Designing a minibinder against a Brassicaceae TF-B3 domain-containing protein

The surface this binder covers on its target, a TF-B3 domain-containing protein from Brassicaceae, is a patch of beta strands bordered by loops and short stretches of helix, with a mix of aromatic, aliphatic and charged side chains. The binder is a helical miniprotein of 63 residues. All the structures and binding effects here come from computation rather than measurement.

Target sequence: MARTELCRDKPFDPSHPLNIRVKLKASDTGLSNTLTMPKELVEKNLFPWFSKHRCVKLSQHDSVQLVDLFEYDSKITTTLTMKKEKDGNFKFYGWNNILDQRKFKTGDIIGFWWDKFYDRLNFELLSSA

Starting binder: MLSPYERAFLYYRVEQSPEYQAYLAEVGEEFDSLSEAFRDFLDRNPPDEDEVRREYEEALARQ

Each mutant is built on the best design so far, which I call the reference, and is compared with it.

The first mutant, R39K, is predicted to be an affinity-neutral change. It trades one positive side chain for another in the binder's third helix. Neither version settles into a reliable position on the target, so there are no contacts to compare, and the starting design remains the reference.

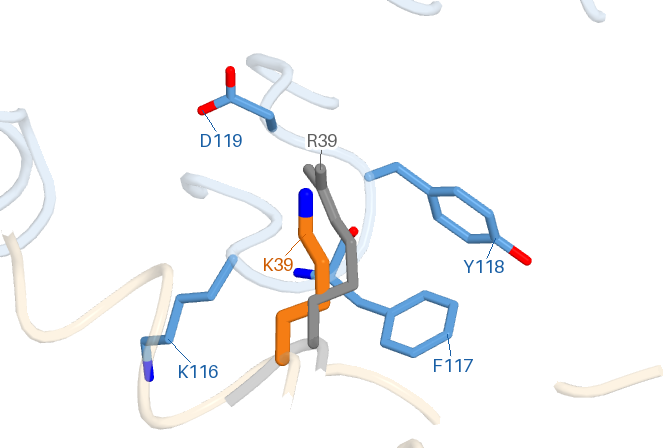
R39K, with the old side chain in gray, the new one in orange, and target Lys116, Phe117, Tyr118 and Asp119 in blue. Each close-up shows one of several predicted models, with close polar atoms joined by dashes; only those that persist from model to model count as bonds in the text.

Following A8I and Y12H in the first helix, together with R39K, the binder is expected to bind far more tightly. It now has a well-defined place on the target. Binder Ile8 rests against target Phe12, Pro17 and Trp113, and binder His12 also meets target Phe12. Binder Lys39 lies against target Phe117 and forms a salt bridge with Asp119.

Isoleucine offers much more nonpolar surface than alanine, which plausibly suits that cluster of rings. Since R39K did little alone, at least one of the other swaps seems necessary, but the credit cannot be divided further. All three carry forward in the new reference.

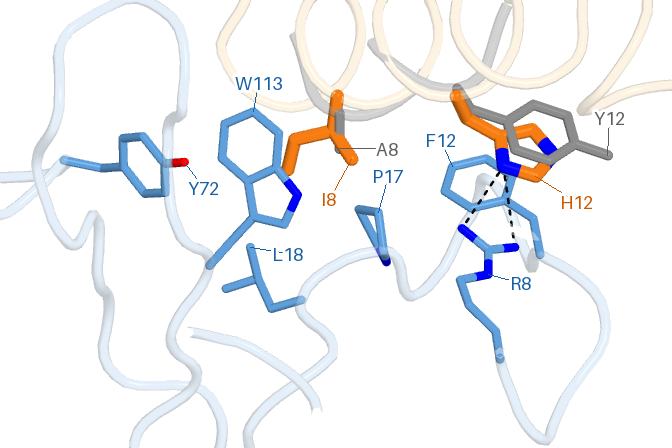
A8I and Y12H, with target Arg8, Phe12, Pro17, Leu18, Tyr72 and Trp113.

Once Q16D is made in the first helix, the modelled interaction is weakened. Neither residue keeps a lasting contact with the target, so contacts do not explain the loss. Aspartate's lower tendency to form a helix is one possible cause. The binder keeps Gln16.

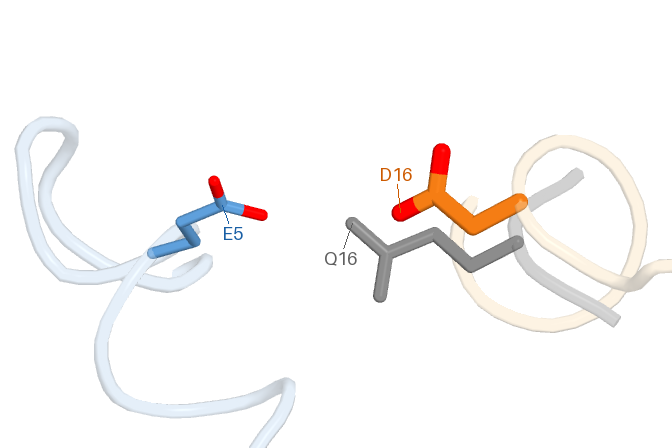
Q16D, shown with target Glu5.

At the binder's C-terminus, Q63M is computed to be neutral for affinity. The glutamine hydrogen-bonds to target Asp13 and touches Pro14, while methionine leans on both without the hydrogen bond. Binder Tyr56 also loses its bond to the backbone of target Pro14. Added packing may offset the lost polar contacts, and the reference is unchanged.

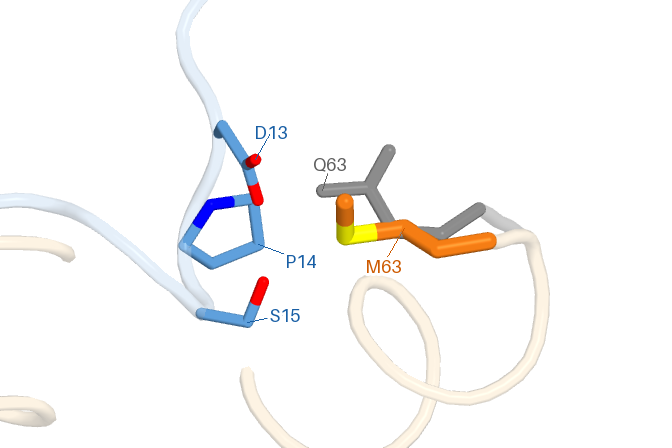
Q63M, with target Asp13, Pro14 and Ser15.

After H12S, the binder is predicted to bind far less tightly. The histidine sits against target Phe12, whereas with serine the binder can no longer be placed reliably. Serine is probably too small to cover that aromatic ring, so binder His12 stays. This does not tell us whether histidine is better than the original tyrosine.

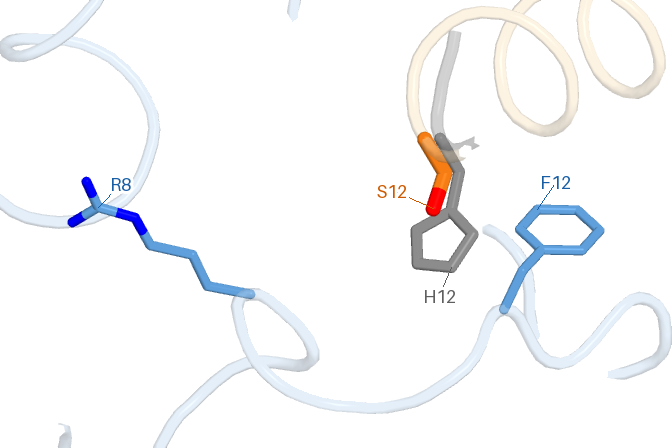
H12S, with target Arg8 and Phe12.

With E15M in the first helix, the predicted interaction is badly undermined. Binder Glu15 touches target Trp49 and Lys116 and forms a salt bridge with the lysine. Methionine retains only the tryptophan contact, and binder Ser35 moves its hydrogen bond from the backbone of target Lys116 to that of Trp49. The missing charge pair is the likely cost, and the swap is dropped.

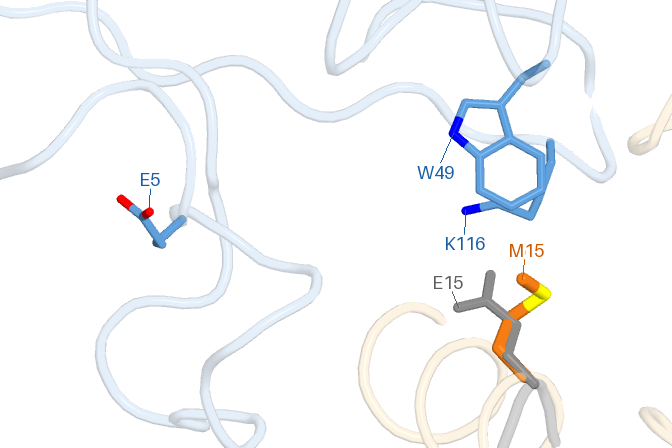
E15M, with target Glu5, Trp49 and Lys116.

At the same position, E15D is modelled as an affinity-reducing change, though a milder one than methionine. Aspartate keeps the salt bridge to target Lys116 and the contact with Trp49, but no longer packs along the lysine. That suggests charge does part of the job and glutamate's extra methylene adds useful reach. The reference keeps Glu15.

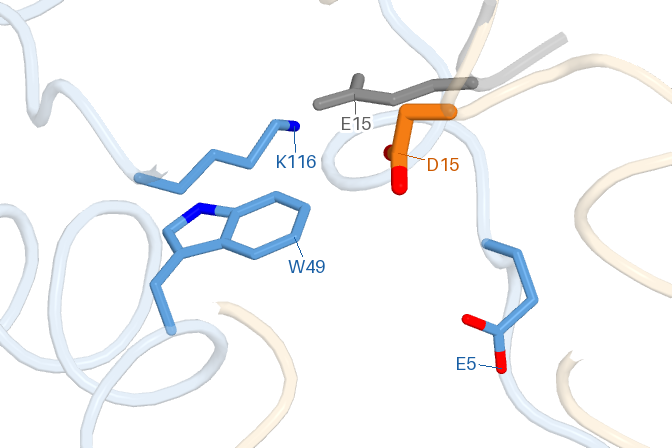
E15D, with target Glu5, Trp49 and Lys116.

Following Y5L, near the start of the first helix, the binder is expected to hold the target much more weakly. Binder Tyr5 lies across target Pro17, Leu18 and Glu124 and hydrogen-bonds to the glutamate. With leucine, no dependable binding arrangement emerges. Hydrophobicity alone seems insufficient, although the swap removes both ring and hydroxyl and so cannot separate their roles. The tyrosine stays.

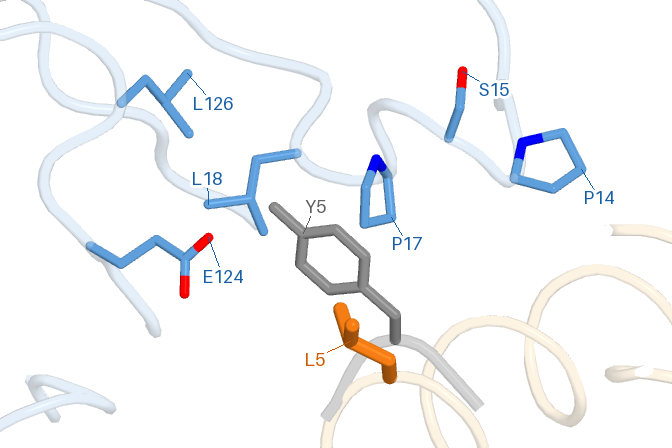
Y5L, with target Pro14, Ser15, Pro17, Leu18, Glu124 and Leu126.

Once E15K is made, the computed interaction is severely weakened. The binder loses its well-defined placement, so there are no new contacts to read. The swap puts a positive charge where glutamate paired with target Lys116, making repulsion a reasonable inference. That fits the other mutants here, since only the one that keeps a negative charge avoids a large loss. Glutamate is retained.

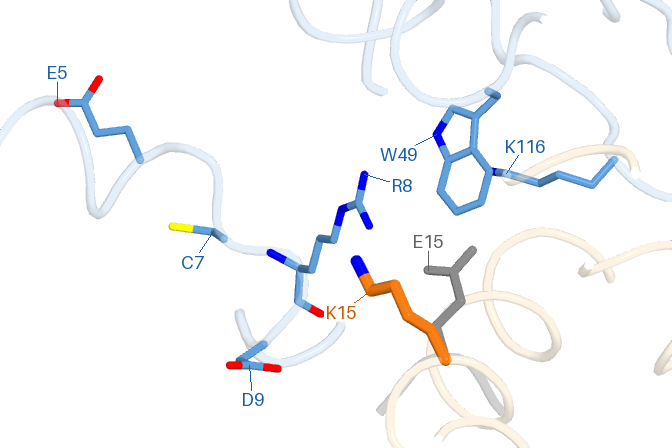
E15K, with target Glu5, Cys7, Arg8, Asp9, Trp49 and Lys116.

In the third helix, S35Y is predicted to reduce affinity sharply. Binder Ser35 tucks against target Lys116, hydrogen-bonding to its backbone and to target Asp119. Tyrosine touches target Trp49, Lys116 and Phe117 but makes neither bond, and binder Lys39 loses both its contact with target Phe117 and its salt bridge to Asp119. The bulky ring probably disrupts a close polar fit that extra packing cannot replace, and the swap is discarded.

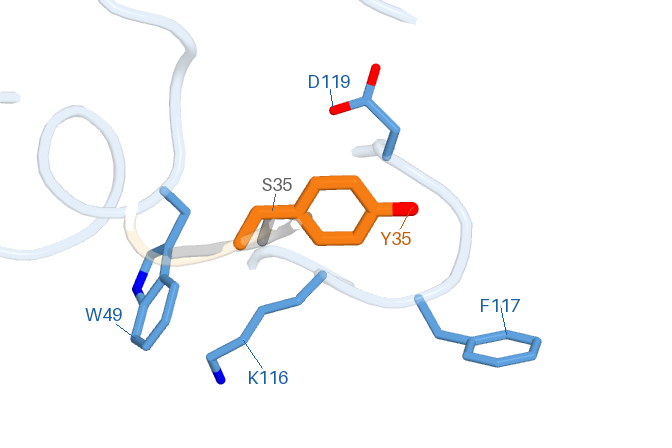
S35Y, with target Trp49, Lys116, Phe117 and Asp119.

After P4L, at the beginning of the first helix, the binder is expected to bind more tightly. Proline contacts only target Tyr72, while leucine also reaches Trp113 and Asn122 on the strands. Nearby, the backbone of binder Leu2 gains a hydrogen bond to target Tyr72, and binder Tyr11 now touches and hydrogen-bonds to target Asp115.

In exchange, binder Arg7 gives up its salt bridge to target Asp115 and its packing against Tyr118, and binder Glu15 loses contact with target Trp49. The longer nonpolar side chain appears to seat this end of the helix well enough to outweigh those losses. This mutant becomes the reference.

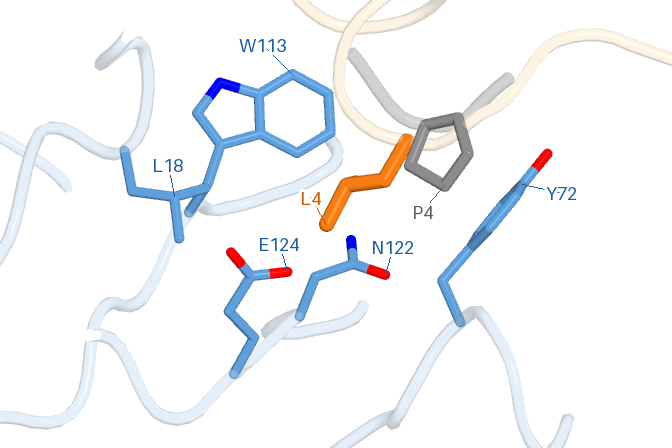
P4L, with target Leu18, Tyr72, Trp113, Asn122 and Glu124.

With R7L in the first helix, the modelled interaction is preserved at about the reference level. Binder Arg7 now only grazes target Tyr72, Trp113, Asp115 and Tyr118, so there is probably little to lose. Leucine settles against target Trp113 without a clear benefit and is not carried forward.

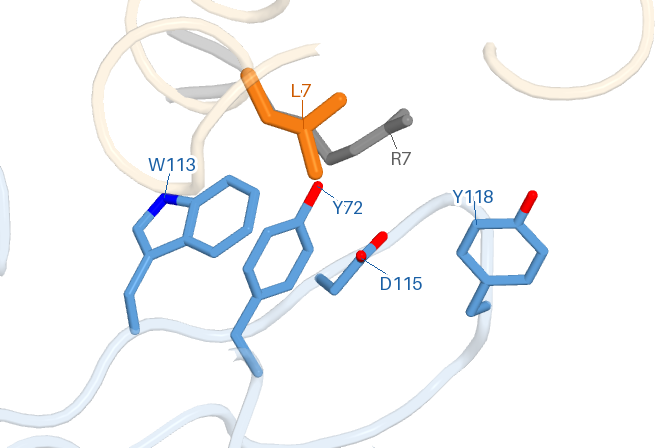
R7L, with target Tyr72, Trp113, Asp115 and Tyr118.

In the third helix, D43N is computed to be an affinity-enhancing change. The aspartate hardly reaches target Phe117, whereas asparagine rests against the ring. The two are nearly the same size, so a plausible reason is that a neutral amide is easier than a carboxylate to shield from water beside an aromatic group. Asn43 joins the reference.

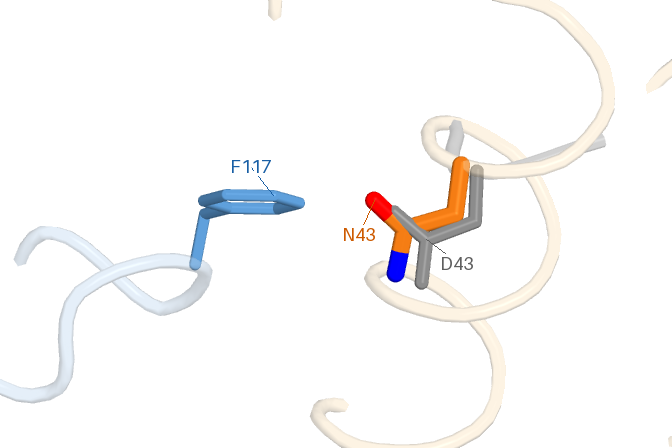
D43N, shown with target Phe117.

Following R7K, the binder is predicted to bind about as tightly as the reference. Where arginine just brushes target Trp113, Asp115 and Tyr118, lysine packs against target Tyr72 and Trp113 and forms a salt bridge with Asp115. It also comes close to the positive charge of target Arg120, which may cancel the gain. The binder keeps Arg7.

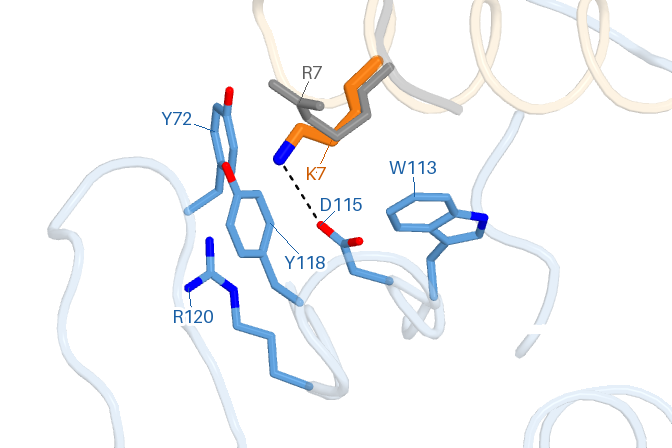
R7K, with target Tyr72, Trp113, Asp115, Tyr118 and Arg120.

Once F9V is made in the first helix, the predicted interaction is greatly weakened. Both side chains touch target Phe12, and the losses show up in the binder's fourth helix. Binder Tyr56 loses its packing and hydrogen bond with target Pro14, and binder Leu60 parts from target Ser15. The large phenylalanine may help hold that helix against the target loop in a way the small, branched valine cannot. Phe9 stays in the reference.

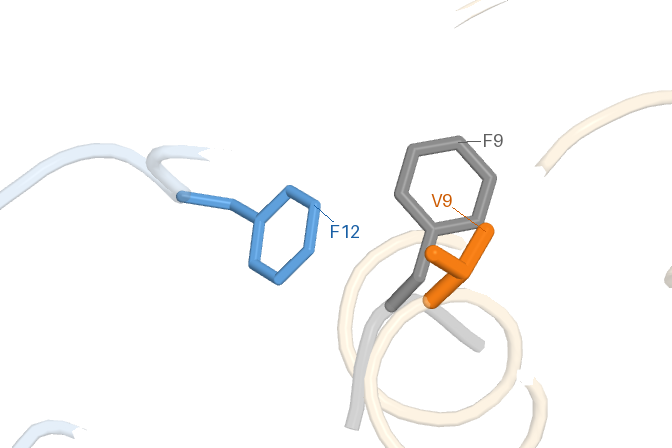
F9V, shown with target Phe12.

The mutant combining S3K in the N-terminal loop, Y5L in the first helix and L34E in the third is modelled as strongly affinity-reducing. Binder position 3 only skims target Tyr72 with either residue. Leucine at position 5 keeps target Pro17 but loses Leu18 and Glu124, including the hydrogen bond. Glutamate at position 34 scarcely meets target Trp49, where leucine had packed.

The whole binder also shifts. Its Leu4 picks up target Leu18 and Glu124, and its Arg7 hydrogen-bonds to target Tyr72. Meanwhile, binder Ile8 leaves target Phe12, and binder Leu2 and Tyr56 lose their hydrogen bonds to target Tyr72 and Pro14, respectively. Y5L is a natural suspect because it was damaging alone, but the effects of the other two swaps are unresolved. None is kept.

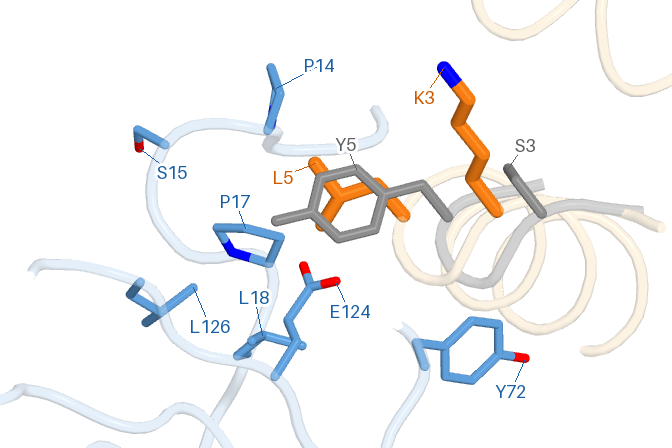
Y5L and S3K, with target Pro14, Ser15, Pro17, Leu18, Tyr72, Glu124 and Leu126.

The best design overall carries P4L, A8I, Y12H, R39K and D43N. It has a confidently modelled interface and is predicted to bind far better than the starting design.

Final binder: MLSLYERIFLYHRVEQSPEYQAYLAEVGEEFDSLSEAFKDFLNRNPPDEDEVRREYEEALARQ

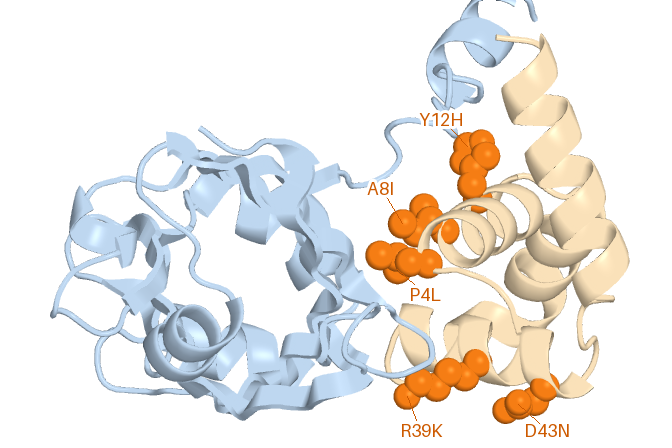
The final complex, with the target in pale blue, the binder in pale orange, and side chains that differ from the start as orange spheres.

For this target, the predictions favor a first helix with substantial nonpolar and aromatic side chains. Binder Leu4 covers target Tyr72, Trp113 and Asn122, while binder Ile8, Phe9 and His12 gather around target Phe12. Three more positions on that helix combine packing with a polar bond: binder Tyr5 with target Glu124, binder Tyr11 with target Asp115, and binder Glu15 with target Lys116.

On the third helix, they favor a small hydrogen-bonding residue at position 35, where serine ends up bonded to the backbone of target Trp49, and a neutral amide at 43 beside target Phe117. Binder Leu34, Phe38 and Leu42 add packing, and binder Lys39 pairs with target Asp119. The binder's Tyr56, Ala59, Leu60 and Gln63 cover the target loop around Pro14. Positions 7 and 63 tolerate the swaps tried, with no clear gain.

The predictions argue against replacing the rings at binder positions 5, 9 and 12 with smaller side chains, putting a bulky residue at 35, or using aspartate at 16 or 43. At position 15, they favor keeping both the negative charge and the full length of glutamate.